Designing a minibinder for molybdopterin-guanine dinucleotide biosynthesis protein B

The target is molybdopterin-guanine dinucleotide biosynthesis protein B from Larsenimonas rhizosphaerae: MPHDSSPAPVVTLGISGFSNSGKTTLIEAMVSRMAGPSCIVVVIKHSHHHVVPFQPGSDSERFRSAGASDVLLSAANGLEQQGQWCPGVLPTLKELLNYAGKSAPDLVLLEGFKDVAGLPRLWLHRGNHLPSEQEEAYLARSLAVVTDYPALFPALTRLPLDNPDEVARWVQLWRAGFTSTNE

The starting design is a minibinder of 66 residues: MMTEIEKLEKATAEALEEFMKRGSPYAEGMVEDFEKLVEEGKEMMKDEAIDDLQELLNDLQKELKN

Co-folded model of the target and the binder:
């Protein structure tokens, strides 16, 4: 009979928020600070629309240039993985996480994925405006809000949108809780 | 007075029309995305459709700068 032995789940963190909240810039900055020999980072992004693969200045290029060991872009028209474009390949999140696992990452960052149940995540809020009811629902299921207006969220764990060093340090401490339990 | 979705529809349609002049093989798929997202957004679903339409516009604007 085949053995059913699965490796320990890869530590996975969502970086979520509405469009133009600064997700890509924050992830780029976090990757540049965390990625290295002691922390292998893979980034996964899902797009609900068709994309042009390998565009100059694309999010995938930015994350790779920042030091991500792999960047998986799953779009409506295909999958970008390992610097290759695979038209028509439309993986599930489970398959994407399995593909990310091939890089043996210490951390997988998911850009978006705000409706995934059970996904630990940071929620980005940019600007001096109150959250909508929809945004409040997302905030309620998040580990922290990353914001430039922390006074709007007095009851939440708050991280500075304009200080990615502090966000990266927070994530490393959070991640260490998983590795410490294995010792 | 234009609603959020109507403003976004107009901006995205203009960007998409300019992108189509470039003859990109990806343009037809983006037209399909645009039409679907506009329809979904106008059905009073202010969840993912408006957000996804904004992302499509952002990507088109990046393309047009290249």
């Amino acid at each position: 009979m085949p053995h059913d032995s699965s490796p320990a789940p890869v530590v996975t963190l969502g970086i979520s928020g509405f469009s133009n909240s600064g997700k890509t810039t924050l992830i780029e900055a976090m990757v540049s600070r965390m990625a290295g020999p002691s922390c292998i980072v893979v980034v996964i992004k899902h797009s609900h629309h068709h994309v042009v693969p390998f565009q100059p200045g694309s999010d995938s290029e930015r994350f790779r240039s920042a030091g991500a060991s792999d960047v998986l872009l799953s779009a409506a028209n295909g999958l970008e993985q390992q610097g290759q474009w695979c038209p028509g390949v439309l993986p599930t999140l489970k398959e994407l996480l399995n593909y990310a696992g091939k890089s043996a990452p210490d951390l997988v960052l998911l850009e978006g994925f705000k409706d995934v149940a059970g996904l630990p995540r940071l929620w980005l809020h940019r600007g001096n405006h109150l959250p909508s009811e929809q945004e409040e629902a997302y905030l309620a299921r998040s580990l922290a809000v990353v914001t430039d207006y922390p006074a709007l969220f007095p009851a939440l764990t708050r991280l500075p949108l304009d200080n990615p060093d502090e966000v990266a340090r927070w994530v490393q401490l959070w991640r260490a809780g998983f590795t410490s339990t294995n010792e | 007075m234009m609603t959020e979705i109507e403003k976004l529809e107009k901006a995205t349609a203009e960007a998409l029309e300019e992108f189509m002049k470039r003859g990109s093989p990806y343009a037809e798929g983006m037209v399909e995305d645009f039409e679907k997202l506009v329809e979904e957004g106008k059905e009073m679903m202010k969840d993912e459709a408006i957000d996804d339409l904004q992302e499509l516009l952002n990507d088109l604007q990046k393309e047009l700068k290249n």

However plausible they look, the structures and binding effects described here are computed predictions, not measurements.

Round 1 tries D51L+E55Y, and the result is predicted to bind much more weakly than the start. In the binder's third helix, Asp51 and Glu55 both hydrogen-bond to the target's Ser19 and form salt bridges with its Lys114 and Lys23, respectively. Leucine and tyrosine remove the charges that suit these lysines, a likely cost, although the variant cannot be placed reliably enough to read its contacts. The starting design remains the incumbent, the best so far and the base for the next round.

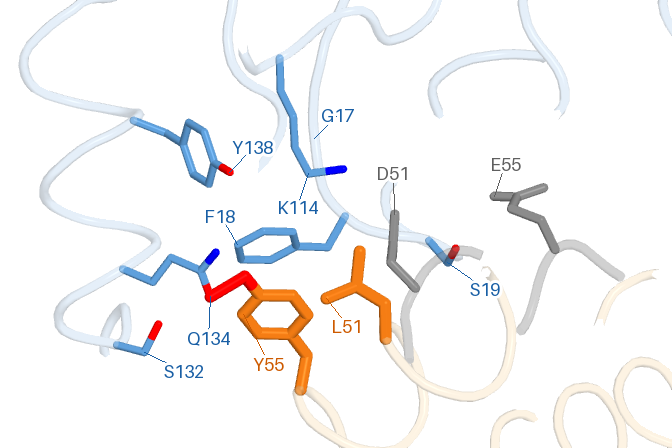
D51L+E55Y, with old side chains in gray, new ones in orange and target residues, including Phe18, Ser19 and Lys114, in blue. Here and below, any dashes link polar atoms that lie close in one sampled model; the text counts only contacts that most of the models share.

Round 2 makes E55D+E63V, which is predicted to bind more tightly. The binder's shorter Asp55 keeps a hydrogen bond to target Ser19 but gives up the salt bridge to Lys23. Its Val63 rests against the target's Val52 and Gln55, as the glutamate did, while the hydrogen bond to Gln55 passes to binder Asn66. A nonpolar side chain may be a better neighbor for the target's valine, though this round cannot divide the credit. Both replacements are carried forward.

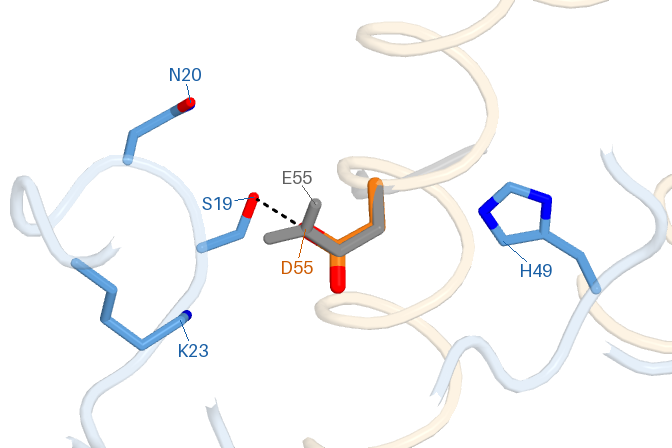
E55D beside the target's Ser19, Asn20, Lys23 and His49.

With M30F+E48D in round 3, the design is expected to bind more weakly than the new incumbent. Phe30, in the binder's second helix, adds target Val52 to the methionine's contacts with His50 and Val51. Binder Asp48 gains a salt bridge to the target's Lys114 and hydrogen bonds to its Gln134 and Tyr138, while staying near the like-charged Asp115. Binder Asn66 loses a hydrogen bond to the backbone of target Pro56, but overall the contacts look richer and do not explain the decline.

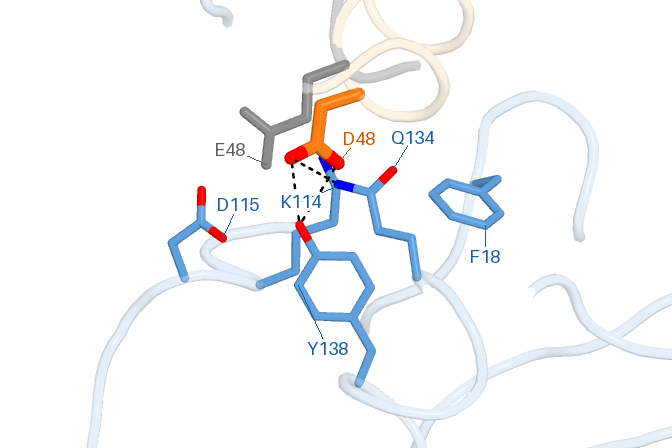
E48D among the target's Lys114, Asp115, Gln134 and Tyr138.

Round 4 brings M30L+N58R, also predicted to bind more weakly. The binder's Leu30 still touches target His50 but no longer reaches Val51. In the third helix, Asn58 hydrogen-bonds to the target's Ser19 and Asn20, whereas arginine keeps only Ser19. A compact amide may fit this polar loop better, but either loss could matter, and neither replacement is kept.

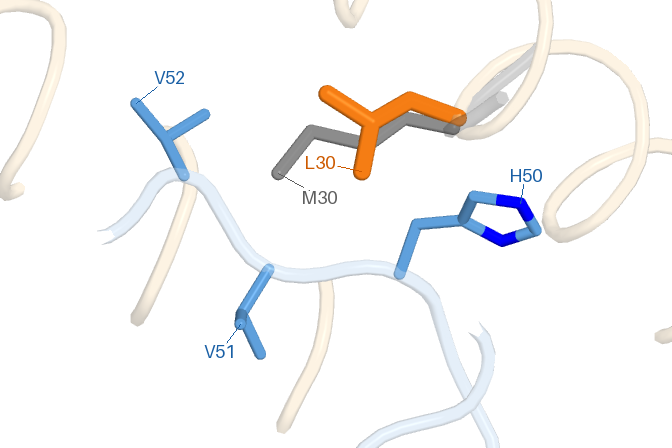
M30L next to the target's His50, Val51 and Val52.

In round 5, the single replacement D52E is predicted to make the design bind more tightly. Asp52, in the binder's third helix, only leans against target His48, while glutamate also hydrogen-bonds to it. The extra methylene probably brings the same charge within better reach of the ring. Elsewhere, binder Asp47 picks up the target's Phe18 and Ser132, though binder Met30 and Asn66 give up some contact. This design becomes the incumbent.

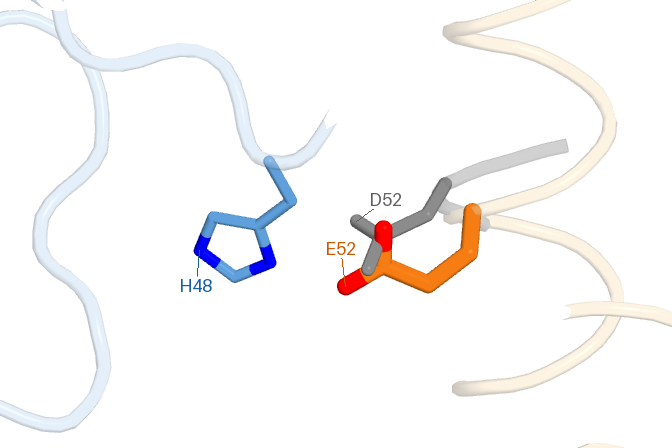
D52E with the target's His48.

Round 6 tests Y26F, and predicted binding is essentially unchanged. Either ring at this position in the binder's second helix lies against the target's Val52 and Pro53. That suggests the aromatic surface does the work on this nonpolar patch, with little help from the hydroxyl. The incumbent keeps its tyrosine.

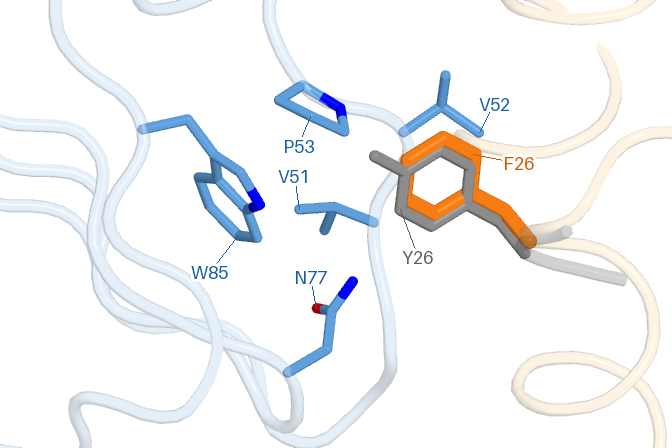
Y26F near the target's Val51, Val52 and Pro53.

L56W, in round 7, gives a design modelled to bind far more weakly. Leucine and tryptophan both meet target His49 from the binder's third helix, but with the larger residue, binder Glu52 no longer rests against target His48. The bulky indole may disturb how the helix sits along these histidines, despite some new contacts elsewhere.

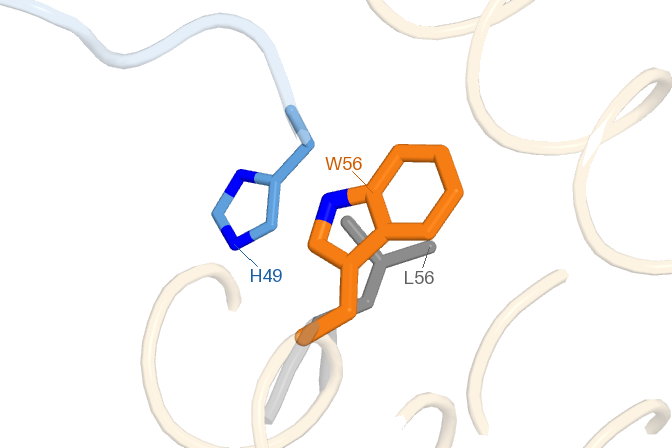
L56W beside the target's His49.

Round 8 tries L56A+N66D, and this pair is also predicted to bind much more weakly. The binder's Ala56 still touches target His49, and its terminal Asp66 touches target Pro56 as the asparagine did. The losses lie elsewhere: binder Phe19, Glu52 and Asp59 stop packing against the target's Val52, His48 and His49, respectively. Together with round 7, this hints that leucine's intermediate size helps seat the helix, although the new charge at the chain's end may contribute.

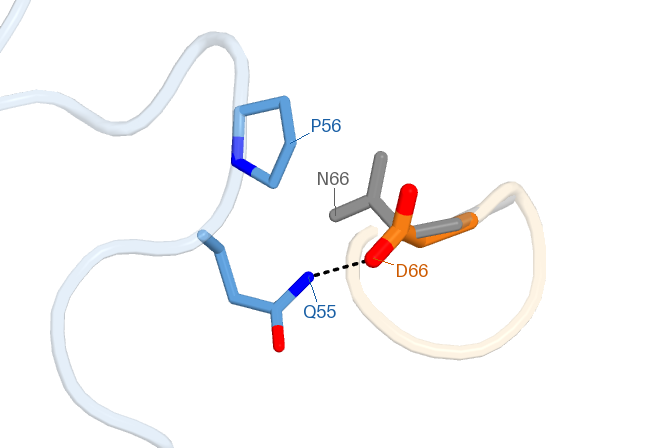
N66D with the target's Gln55 and Pro56.

Round 9 introduces D47Y+L56P, which is expected to bind far more weakly. Binder Asp47 touches the target's Phe18 and hydrogen-bonds to its Ser132, whereas tyrosine finds no lasting partner. Binder Pro56 stays against target His49, but binder Glu52 lets go of target His48 and binder Asp59 loses its packing against His49. Proline lacks the backbone NH that a helix relies on, so distortion is plausible, though both replacements are suspect.

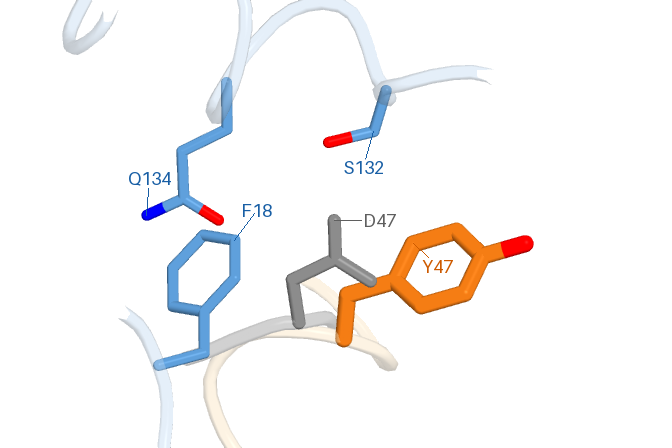
D47Y near the target's Phe18, Ser132 and Gln134.

In round 10, D47L alone is predicted to bind much more weakly. Near the start of the binder's third helix, leucine settles against target Gln134 in place of the aspartate's contacts with Phe18 and Ser132. Its side chain is similarly branched but cannot hydrogen-bond, so the site appears to need more than shape. Hydrogen bonds gained by binder Asn58 and Asn66 do not make up the difference.

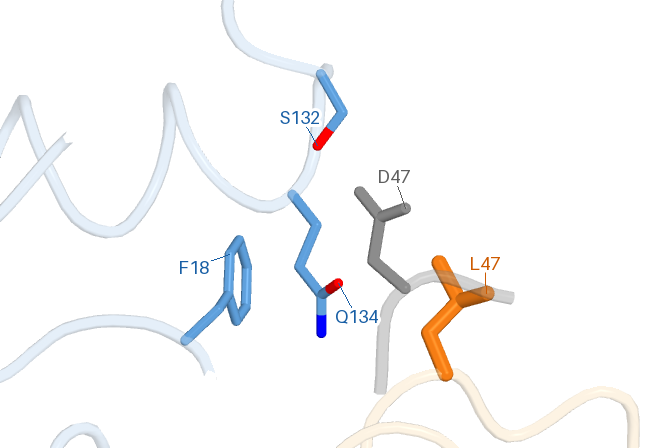
D47L alongside the target's Phe18, Ser132 and Gln134.

Round 11 makes D55E+V63Q, and the design is computed to bind more weakly. In this comparison, either acid at binder position 55 only grazes the target around Ser19 and His49. Gln63 keeps the valine's contacts with the target's Val52 and Gln55, yet binder Phe19 slips off target Val52 and binder Asn66 off target Pro56. A longer, polar residue at position 63 may loosen this end of the interface, but the pair does not isolate that effect.

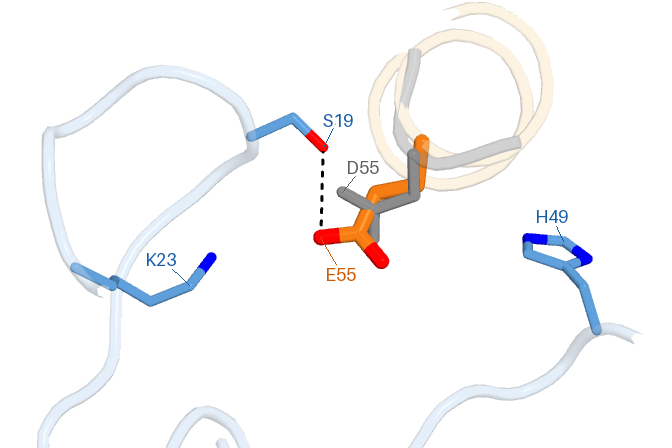
D55E with the target's Ser19, Lys23 and His49.

The replacement in round 12 is D59P, predicted to bind more weakly. The binder's Asp59 both touches and hydrogen-bonds to target His49, while proline makes no persistent contact. Binder Glu52 and Asn66 also lose packing, and binder Lys62 ends up near the like-charged target Arg62. Removing a partner for the histidine and straining the third helix could both play a part.

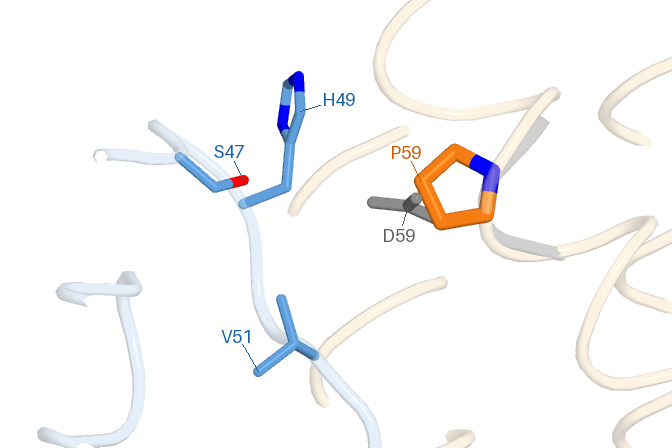
D59P near the target's Ser47, His49 and Val51.

Round 13 takes E48D on its own, and it is predicted to bind far more weakly. As in round 3, the binder's aspartate gains a salt bridge to the target's Lys114 and hydrogen bonds to its Gln134 and Tyr138, with Asp115 still close. These contacts do not account for the result, a reminder that a longer list of interactions need not mean a better design. Glu48 stays.

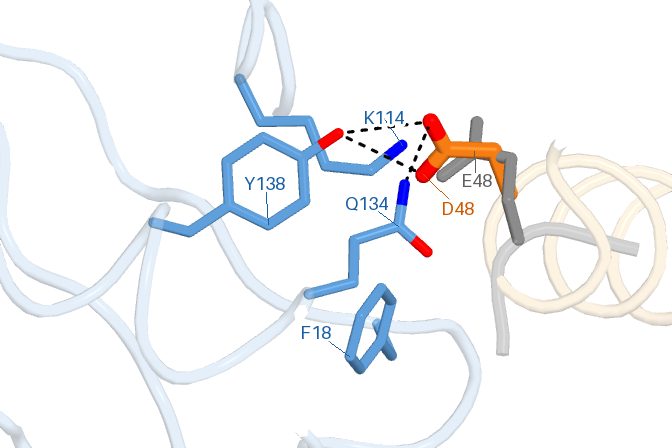
E48D beside the target's Phe18, Lys114, Gln134 and Tyr138.

With F19Y+D47Q, round 14 yields a design expected to bind much more weakly. Phe19, in the binder's first helix, sits against target Val52, which tyrosine only brushes. Binder Gln47 retains target Phe18 but loses the hydrogen bond to Ser132, and binder Glu52 disengages from target His48. Every replacement tried for Asp47 loses the serine, which suggests that bond matters, though here the added hydroxyl at position 19 may also cost something.

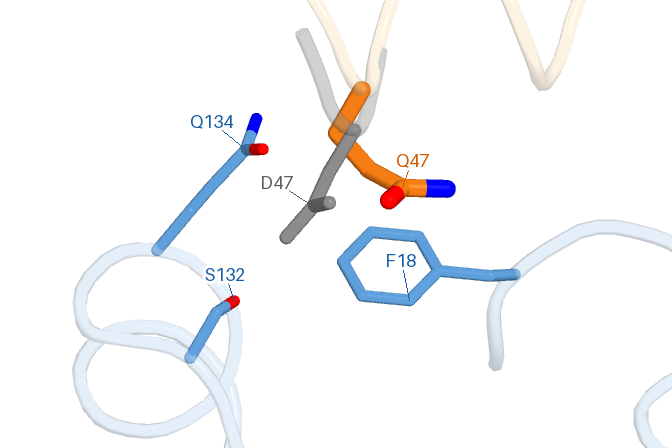
D47Q with the target's Phe18, Ser132 and Gln134.

Round 15 tries G29A+M45P, and the pair is predicted to bind more tightly. In the binder's second helix, Gly29 hardly reaches target His50, whereas alanine packs against it and the neighboring Met30 gives up that contact. Pro45, in the loop before the third helix, touches target Gln134 as methionine did, and binder Glu48 gains packing against target Tyr138. Alanine may steady the helix and proline may stiffen the loop, but their effects cannot be separated. Both enter the incumbent.

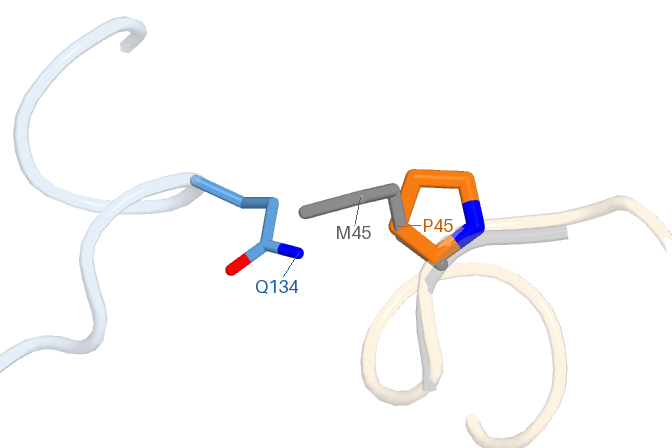
M45P next to the target's Gln134.

In round 16, D55E is predicted to bind about as tightly as the incumbent. Binder Asp55 here hydrogen-bonds to target His49, while glutamate instead engages the target's Ser19 and forms a salt bridge with its Lys23. The trade appears even, so Asp55 stays. Although the surrounding design differs, this points toward position 63 as the more influential change in rounds 2 and 11.

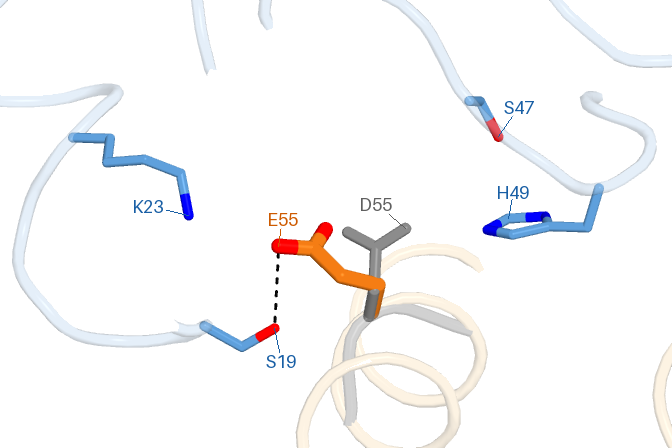
D55E among the target's Ser19, Lys23, Ser47 and His49.

Round 17 applies P45M+E48Y, which is modelled to bind far more weakly. The binder's Met45 fails to hold the proline's contact with target Gln134. Its Glu48 forms a salt bridge with target Lys114 and a hydrogen bond with Tyr138, whereas tyrosine merely skims target His48. Binder Asp47 also loses the target's Phe18 and Ser132. This end of the helix seems to come loose, perhaps through lost charge, a more flexible loop or both.

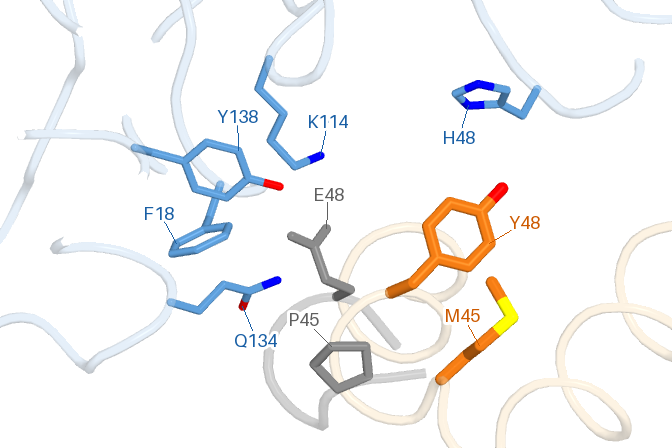
P45M+E48Y with the target's His48, Lys114, Gln134 and Tyr138.

Round 18 tests V63Q+N66Q, and the design is predicted to bind more weakly. Binder Gln63 again keeps the valine's contacts with the target's Val52 and Gln55, while Gln66 only grazes the target's Gln55 and Pro56, where asparagine rests against the proline. Both designs carrying Gln63 fall behind, consistent with a preference for valine, although neither tests it alone. The incumbent stands.

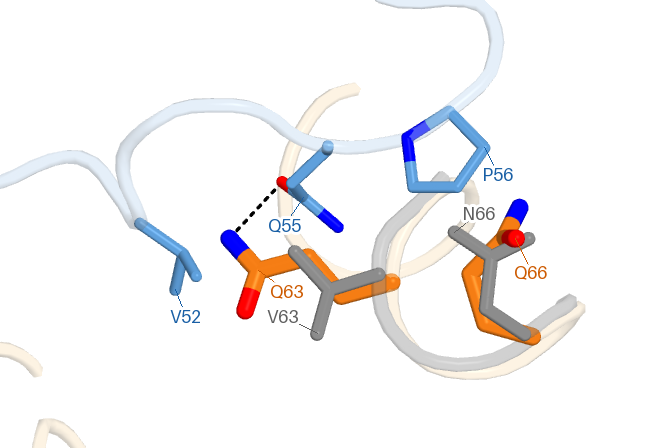
V63Q+N66Q beside the target's Val52, Gln55 and Pro56.

The best design overall comes from round 15, carries G29A+M45P+D52E+E55D+E63V and is predicted to bind much more tightly than the start. Its sequence is: MMTEIEKLEKATAEALEEFMKRGSPYAEAMVEDFEKLVEEGKEMPKDEAIDELQDLLNDLQKVLKN

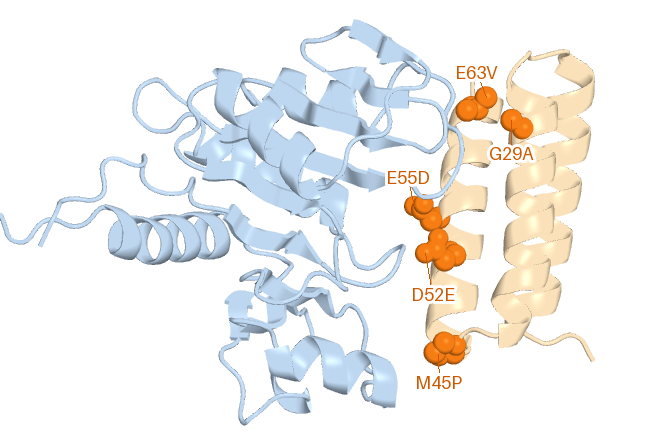
The final complex, with the target in pale blue, the binder in pale orange and side chains that differ from the start as orange spheres.

For this target, the predictions favor an acidic helix with side chains of well-matched length. In the confidently modelled final interface, binder Asp47 meets the target's Phe18 and Ser132, binder Glu48 its Lys114 and Tyr138, and binder Asp51 its Phe18, Ser19 and Lys114. Farther along, binder Glu52 hydrogen-bonds to target His48 and binder Asp59 to target His49. Glutamate is preferred over aspartate at binder positions 48 and 52, while either serves at 55. The binder's Asp33 and Asn58 add hydrogen bonds to the target's His50 and Asn20, respectively, though Asp33 is never varied.

Around these polar contacts, the predictions favor nonpolar packing: aromatic rings at binder positions 19 and 26 and a compact valine at 63 against target Val52, a medium-sized leucine at 56, and the pairing of Ala29 with Pro45 in the loop. They argue against replacing the binder's Asp47, shortening Glu48, enlarging Leu56 or putting proline inside the third helix. On the less direct evidence of paired replacements, they also discourage shrinking Leu56 or trading the acids at 48 and 51 for bulky, uncharged residues.